User: A PqqD family protein from Bacillota presents a site where hydrophobic strand residues and backbone hydrogen-bonding groups lie among acidic side chains. How can an antibody Fv cover the greasy parts while satisfying the polar ones?

Target: MYKLNEEKMFYDIADGQAIVINFVTGMYYGASALGSMVLDALMQGKAPKQIVDLIKNNEGCVVDIDQRVERFIAALTEKEIFISDDQPYSQESMGDFVVVDGDYSLELNEFAEVQDLLLADPVHDVEADMGWPRLKEED

Starting Fv: VH: EVQLVESGGGLVQPGGSLRLSCAASGYTFTSSLMHWVRQAPGKGLEWIGGIFPGIGTTIFSPKFKGRFTISADTSKNTAYLQMNSLRAEDTAVYYCARAPGPNNHGYWGQGTLVTVSS VL: DIQMTQSPSSLSASVGDRVTITCRASSSLSSISVHWYQQKPGKAPKLLIYSNSNLQSGVPSRFSGSRSGTDFTLTISSLQPEDFATYYCQQGDVLLTFGQGTKVEIK

A model of the two together, with the target as the first chain:
């Protein structure tokens, strides 16, 4: 099973995105909307095959999604974000992943500032000057 | 019993500086994130940033990055908020808070008032 | 693209009413963690519900939290005189985001 490297990493969700913080270096990690779903599934203890199967339920899924997921997980382990152990994967069901706008990109990106991470998400409608956190006005 | 006690608030002129303190007790100071949150009169809650006191790593809301600094002295179980170049809109009650989590319950100090006025 | 949206901004209710307050997240990620606070004038916020649905020790059982998709709800099953206050939702444990608050007033 892959698990978060809790000695160096913290996982959070900010502005609808999964974010990993290396609290030793102060670096932030993020990905696409699909990448956030994959990160969240790994946090739930899902196997790479279970993750691939959830993505394949999208009509018109790219043919190389297995390789994309494999490379994404390899990037996570190279950065020491996730580590593997001998614990069994979770068998709890998850809802299917919904891929927005046909965007199957799965690149892991590194940022020194959280606002740079938020602006890099192409499916995220974030204003360039948006502070974090911010109050949202009613109406 | 967990306690967080803010101090160092007061009246300061625009352009001035102030250092707030948050004295923590009743838990292992180095094992939890501590946050600074402010509330302007009649307004909502606004997160400033936080610190992981065991290693000194800080995190900031983008709005406050570069304006304020956060530090900790683990020998005193105390976190600090250094505020520089203060403006009238920085007038607020400043809280330190320990965020809720699986093995801790969220706790807030009583707050310390900072008034930025001529 | 949207952070926590809290609604309504205010409401009027009578003692005994069922009150619901909603915060909406911009995604349905499973690990979203929402906390609920009560604040009375001149006081620090007080934690009511942590991690979506867990009741904080010492908080009356008339308070509950729930999640449906991207909607997170605080419910007060039978409003009491001491429950007239402002309520805030808050997402995250490291990167904190607050809702704008809901003022619950006497009708």
């Amino acid at each position: 099973m892959y698990k978060l490297n809790e000695e160096k990493m913290f996982y959070d969700i900010a502005d609808g995105q999964a974010i990993v913080i290396n609290f030793v270096t102060g670096m932030y990690y993020g990905a696409s909307a699909l990448g956030s779903m994959v990160l969240d599934a790994l946090m739930q203890g899902k196997a790479p095959k279970q993750i691939v199967d959830l993505i394949k339920n999208n009509e018109g899924c790219v043919v190389d999604i297995d390789q994309r997921v494999e490379r994404f997980i390899a990037a996570l382990t190279e950065k020491e974000i996730f580590i593997s152990d001998d614990q069994p994967y979770s068998q709890e069901s998850m809802g299917d992943f919904v891929v927005v706008d046909g965007d199957y990109s799965l690149e892991l990106n590194e940022f020194a500032e959280v606002q740079d991470l938020l602006l890099a998400d192409p499916v995220h409608d974030v204003e360039a000057d948006m502070g974090w956190p911010r109050l949202k006005e009613e109406d | 019993e967990v306690q967080l006690v803010e101090s160092g608030g007061g009246l300061v002129q625009p352009g001035g500086s102030l250092r707030l303190s948050c004295a923590a007790s009743g838990y292992t100071f180095t094992s939890s994130l501590m946050h600074w949150v402010r509330q302007a009169p009649g307004k909502g809650l606004e997160w400033i940033g936080g610190i992981f006191p065991g290693i000194g790593t800080t995190i900031f809301s983008p709005k406050f990055k570069g304006r304020f600094t956060i530090s900790a002295d683990t020998s005193k179980n105390t976190a600090y908020l250094q505020m520089n170049s203060l403006r009238a809109e920085d007038t607020a009650v400043y809280y330190c808070a320990r965020a809720p989590g699986p093995n801790n319950h969220g706790y807030w100090g009583q707050g310390t008032l900072v008034t930025v006025s001529s | 693209d949207i952070q926590m949206t809290q609604s309504p901004s205010s409401l009027s209710a009578s003692v005994g009413d069922r009150v619901t307050i909603t915060c909406r997240a911009s995604s349905s990620l499973s690990s979203i963690s929402v906390h609920w606070y009560q604040q009375k004038p001149g006081k620090a916020p007080k934690l009511l519900i942590y991690s979506n649905s867990n009741l904080q020790s010492g908080v009356p059982s008339r308070f509950s939290g729930s999640r449906s998709g991207t909607d997170f709800t605080l419910t007060i099953s039978s409003l009491q005189p001491e429950d007239f206050a402002t309520y805030y939702c808050q997402q995250g444990d490291v990167l904190l985001t607050f809702g704008q608050g809901t003022k619950v007033e006497i009708k």

Expert: All structures and binding outcomes here are computed predictions, not experimental measurements. H: and L: mark the antibody's heavy and light chains, and target residues have no prefix. Numbering is sequential along each chain and follows no antibody scheme.

In the starting model, CDR-H2 lies against F23, CDR-L3 hydrogen bonds to the strand at D12 and I13, and CDR-L1 reaches from the loop at G16 to the helix carrying D40. Each variant is compared with the parent sequence, meaning the best design so far.

User: What does L:I32D do in CDR-L1?

Expert: Computed binding goes down sharply. L:I32 rests against I13, and with aspartate there the antibody has no reliably predicted pose. A carboxylate is probably a poor substitute beside a hydrophobic side chain, which cannot make up for the water that the charge must shed.

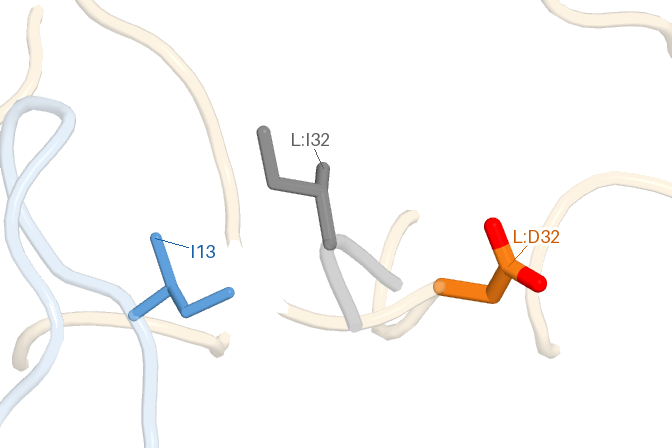
L:I32D beside I13, with the variant laid onto the parent's pose, the old side chain in gray, the new one in orange and the target in blue. The close-ups each come from a single predicted structure, whose polar contacts are dashed; the text counts only contacts that most of the models share.

User: And L:L29E, in the same loop?

Expert: This variant is a far poorer predicted binder. L:L29 sits between strand and helix, touching I13, S36, M37 and D40. The glutamate variant cannot be placed with confidence, so its contacts are unknown. A negative charge plausibly suits neither the hydrophobic neighbors nor the acidic D40.

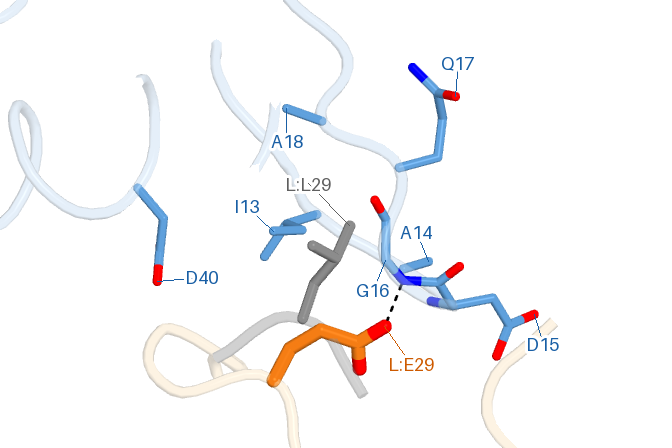
L:L29E with the target stretch from I13 to A18, and D40.

User: What about H:T57W + H:N103R, in CDR-H2 and CDR-H3?

Expert: The predicted effect is strongly positive, and this becomes the parent sequence. H:T57 touches F23 and hydrogen bonds to its backbone. Tryptophan gives up that bond but spreads across F10, I21, F23 and Y28. Elsewhere, H:F52 gains F10 and L:L95 loses I19.

H:103 has no persistent target contact as either asparagine or arginine. Covering a largely aromatic patch with the broad indole ring is therefore the likelier explanation, although neither mutation is tested alone.

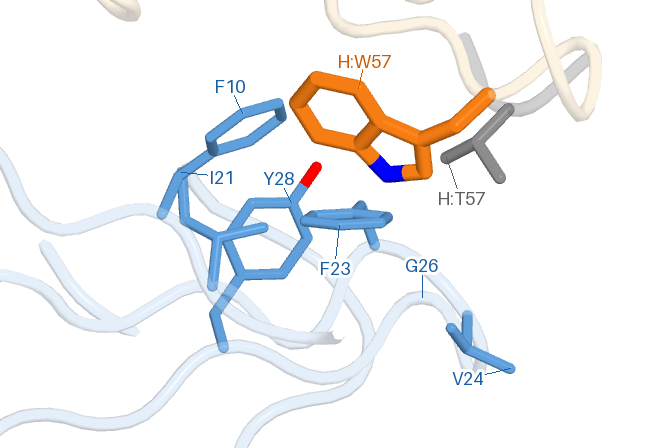
H:T57W with F10, I21, F23, V24, G26 and Y28.

User: How does a tryptophan fare in CDR-L3, as L:D93W?

Expert: Computed binding drops a long way. Both residues hydrogen bond to D12 through their backbone, and the ring adds no contact of its own. The pose shifts: H:W57 trades F10 and I21 for G26 and A112, H:F52 picks up I21, and the parent's salt bridge from H:K65 to E113 disappears. The extra bulk seems to disturb the fit well beyond its own loop.

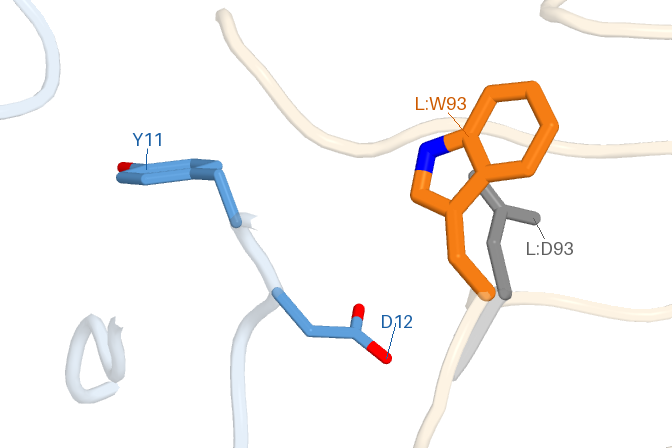
L:D93W beside Y11 and D12.

User: What happens with L:I32F + L:L95F?

Expert: The pair makes a much poorer predicted binder. L:F32 keeps I13 and adds Y11 and D40. In CDR-L3, L:F95 retains its backbone bond to D12 and its contacts with A14 and W132, but loses V114. As the antibody shifts, L:L29 exchanges Q17 for G16, H:W57 loses F10, and the E113 salt bridge breaks. One or both rings may be too bulky for these aliphatic positions, but their effects cannot be separated.

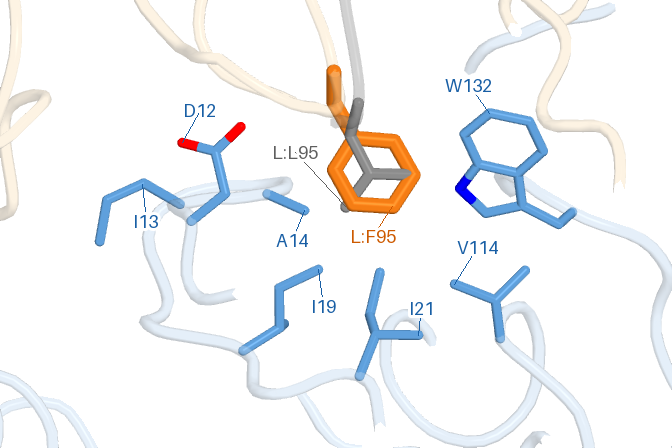
L:L95F among D12, I13, A14, I19, I21, V114 and W132.

User: And L:S27D + L:L95P?

Expert: The predicted effect is strongly negative, and no dependable pose emerges. In the parent sequence, L:S27 of CDR-L1 lies against G16 and hydrogen bonds to its backbone, while the backbone of L:L95 bonds to D12. Proline lacks an amide hydrogen and restricts loop shape, so it could upset that pairing. Aspartate could also be repelled by nearby D15. Either mutation might be responsible.

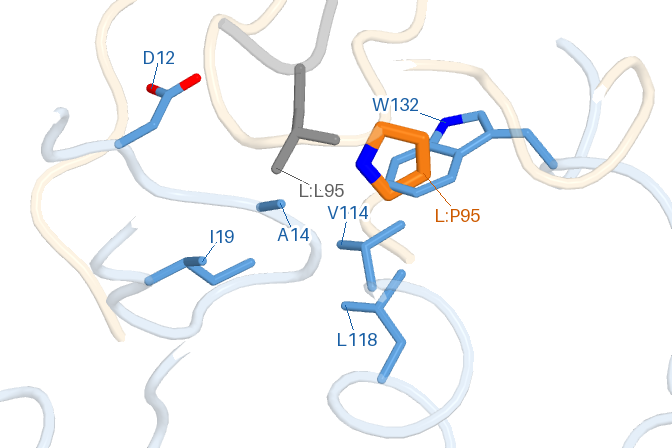
L:L95P laid onto the parent's pose, with D12, A14, I19, V114, L118 and W132.

User: What comes of L:L29I + L:S30G?

Expert: Computed binding goes down steeply. Isoleucine keeps I13, Q17 and D40 but loses the leucine's contacts with S36 and M37. Glycine preserves the backbone bond to D40 while giving up the serine's contact with Q44. A new hydrogen bond from H:R103 to the E6 backbone does not compensate. Both mutations reduce contact with the helix, and glycine may also loosen the loop.

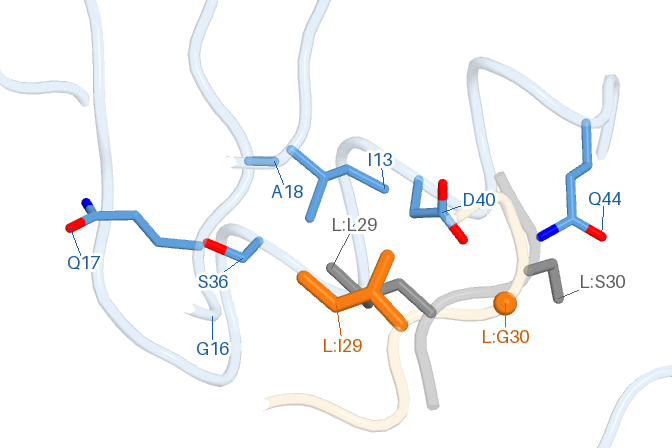
L:L29I + L:S30G with I13, Q17, S36, D40 and Q44.

User: What does L:L95I do?

Expert: The predicted effect is about neutral, and the parent sequence keeps its leucine. Isoleucine holds the backbone bond to D12 and still touches A14 and W132, though the pose shifts and V114 is lost. An aliphatic side chain of the same size appears acceptable here. It also suggests that losing V114 is not enough to explain the result of the phenylalanine pair.

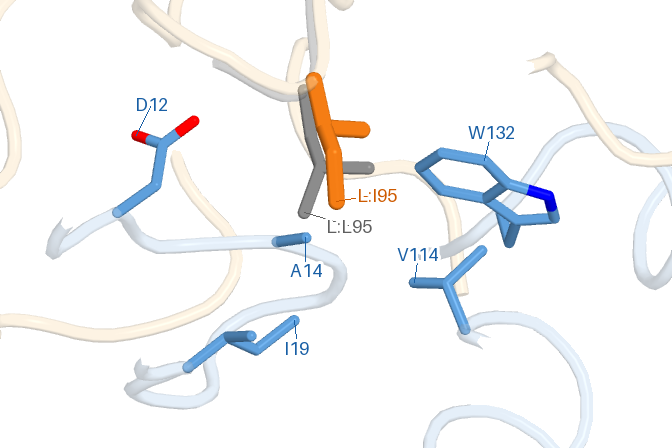
L:L95I with D12, A14, I19, V114 and W132.

User: What about H:A99V in CDR-H3?

Expert: This variant is a better predicted binder and becomes the parent sequence. Neither alanine nor valine makes lasting contact with the target. Over on the light chain, L:S26 gains a hydrogen bond to the D15 backbone and L:S30 loses Q44. The larger side chain might adjust packing within the antibody, but the contacts do not really explain the gain.

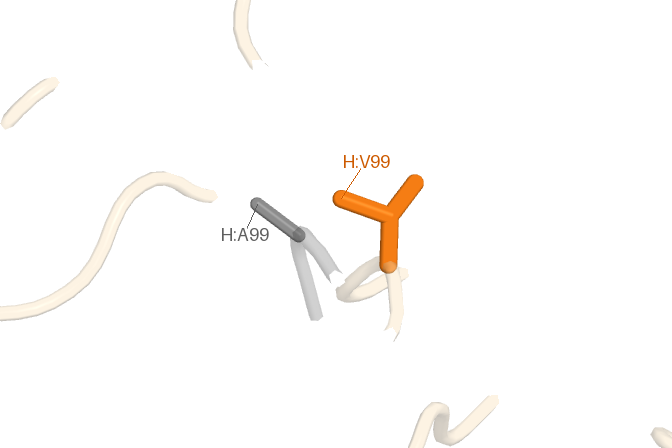
H:A99V, with no target residue near enough to be drawn.

User: How does L:S31H turn out?

Expert: Computed binding falls heavily. In CDR-L1, L:S31 hydrogen bonds to D40 through both its backbone and its hydroxyl. With histidine, the antibody adopts a different pose, in which that residue touches F23 and V126 and pairs backbone to backbone with A128. A small hydroxyl probably fits the D40 carboxylate in a way the larger imidazole cannot.

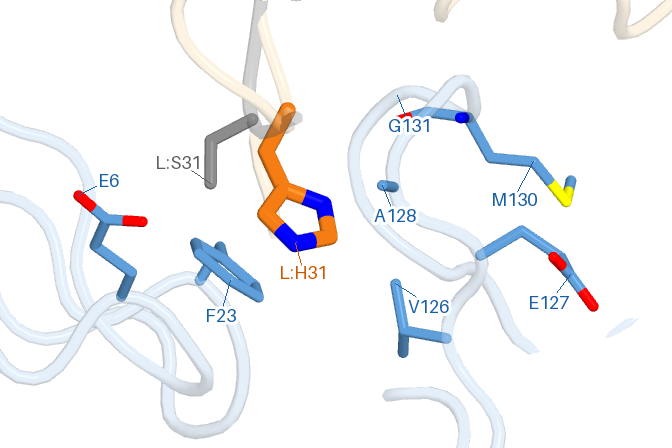
L:S31H with the parent laid onto the new pose, near E6, F23, V126 and A128.

User: And L:L29F?

Expert: It is a far poorer predicted binder. Phenylalanine keeps I13, Q17, S36 and D40 but exchanges M37 for G16, and the pose shifts. H:I55 gains V24, H:P102 gains E6 and L:S30 regains Q44, while H:W57 loses F23, H:I59 loses Y28 and H:P62 loses Q115. The rigid ring apparently fits only by moving the antibody, so being hydrophobic seems insufficient here.

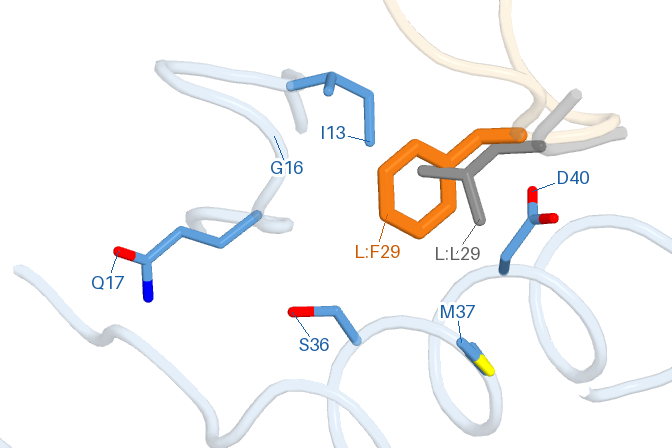
L:L29F with the parent laid onto the new pose, among I13, G16, Q17, S36, M37 and D40.

User: What is the effect of H:I59A in CDR-H2?

Expert: The predicted effect is large and negative. H:I59 leans on Y28, whereas alanine makes no stable contact. The antibody shifts, separating H:W57 from F10 and H:P62 from Q115, and breaking the bond from L:S26 to D15. The isoleucine may act as a prop that keeps the wider interface aligned.

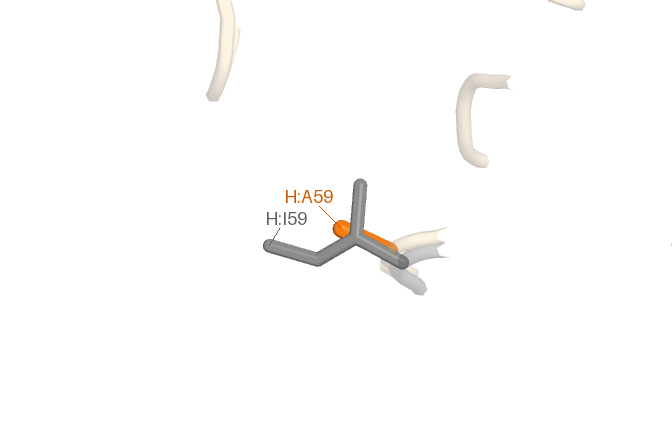
H:I59A with the parent laid onto the new pose and no target residue close enough to show.

User: What does L:L29I do by itself?

Expert: Computed binding goes down, plainly though less steeply than with the earlier pair. Again I13, Q17 and D40 remain while S36 and M37 are lost. Isoleucine branches closer to the backbone than leucine, which probably limits its reach toward the helix. The comparison hints that L:S30G carries its own cost, although the two variants have different parent sequences.

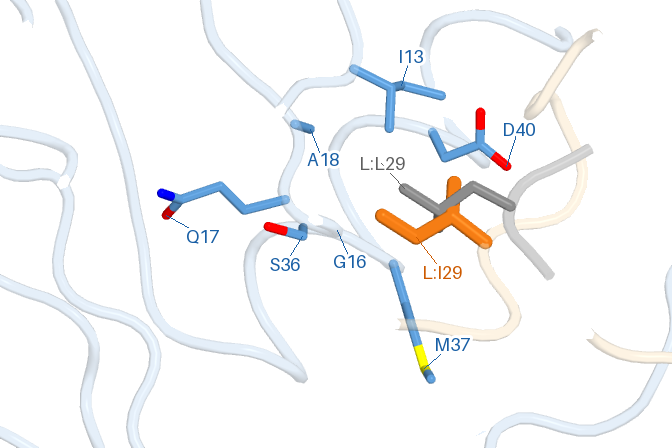
L:L29I with I13, Q17, S36, M37 and D40.

User: And L:L95T?

Expert: This is a much poorer predicted binder. The backbone bond to D12 survives, but the leucine's contacts with A14 and V114 vanish, the pose shifts, and L:S26 loses its bond to D15. Since isoleucine is tolerated and branches in the same place, threonine's smaller size and polar hydroxyl are the likelier problems.

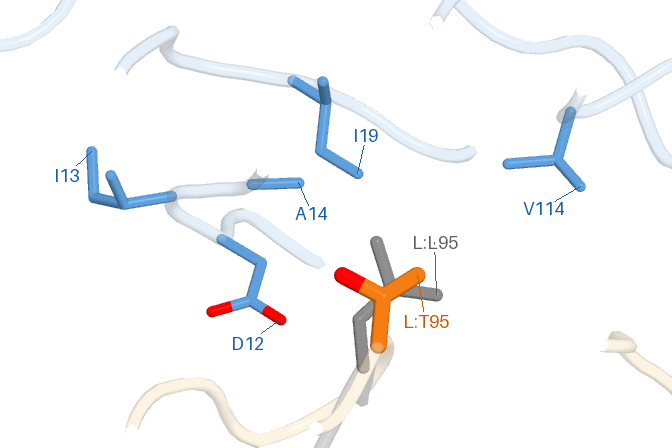
L:L95T with D12, I13, A14, I19 and V114.

User: What happens with H:F52L + H:W57S?

Expert: Computed binding goes down markedly. Leucine at H:52 still touches F10 and F23, but serine at H:57 keeps none of the tryptophan's contacts with F10, I21, F23 and Y28. The pose moves, and H:I55 comes away from F23. This fits the idea that the patch needs broad cover, though removing the H:F52 ring may contribute too.

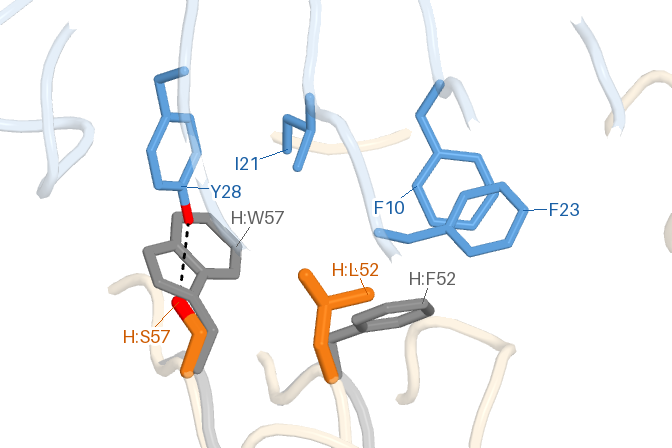
H:F52L + H:W57S with the parent laid onto the new pose, beside F10, I21, F23 and Y28.

User: Which design is best overall?

Expert: The one carrying H:T57W + H:A99V + H:N103R, with the light chain unchanged. It is a far better predicted binder than the starting Fv, and its interface is modelled with confidence.

Final Fv: VH: EVQLVESGGGLVQPGGSLRLSCAASGYTFTSSLMHWVRQAPGKGLEWIGGIFPGIGWTIFSPKFKGRFTISADTSKNTAYLQMNSLRAEDTAVYYCARVPGPRNHGYWGQGTLVTVSS VL: DIQMTQSPSSLSASVGDRVTITCRASSSLSSISVHWYQQKPGKAPKLLIYSNSNLQSGVPSRFSGSRSGTDFTLTISSLQPEDFATYYCQQGDVLLTFGQGTKVEIK

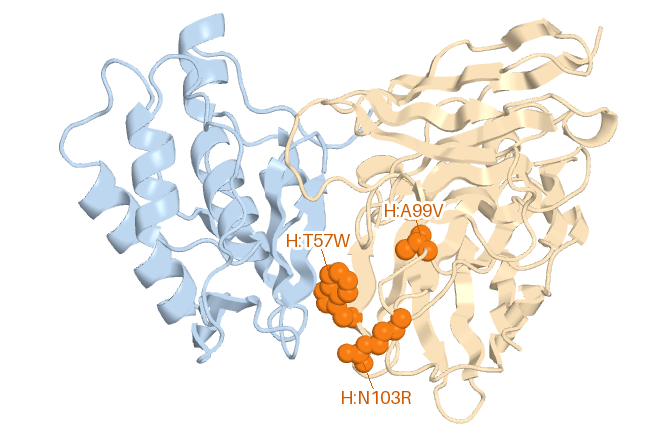
The whole final complex, with the target pale blue, the antibody pale orange and the side chains of H:T57W + H:A99V + H:N103R as orange spheres.

User: So what does this target want from a binder?

Expert: The predictions favor broad hydrophobic cover over F10, I21, F23 and Y28, supplied here by aromatic H:W57 and H:F52 with aliphatic H:I55 and H:I59. At the edge, framework residue H:K65 pairs with E113. Valine is preferred to alanine at H:99, apparently for indirect reasons.

On the light chain, they favor closely fitted aliphatic side chains: leucine at L:29 between I13 and the helix, isoleucine at L:32 against I13, and leucine or isoleucine at L:95 against A14. The polar groups are met by serines and backbone, with L:S26 and L:S27 at the loop holding D15 and G16, L:S30 and L:S31 at D40, and the backbone of L:93 to L:95 along D12.

They disfavor acidic residues at L:29 or L:32, extra bulk at L:29, L:31 or L:93, and smaller side chains at H:59 or L:95. A new local contact is no guarantee of better predicted binding, especially when it moves the antibody and costs contacts on the aromatic patch.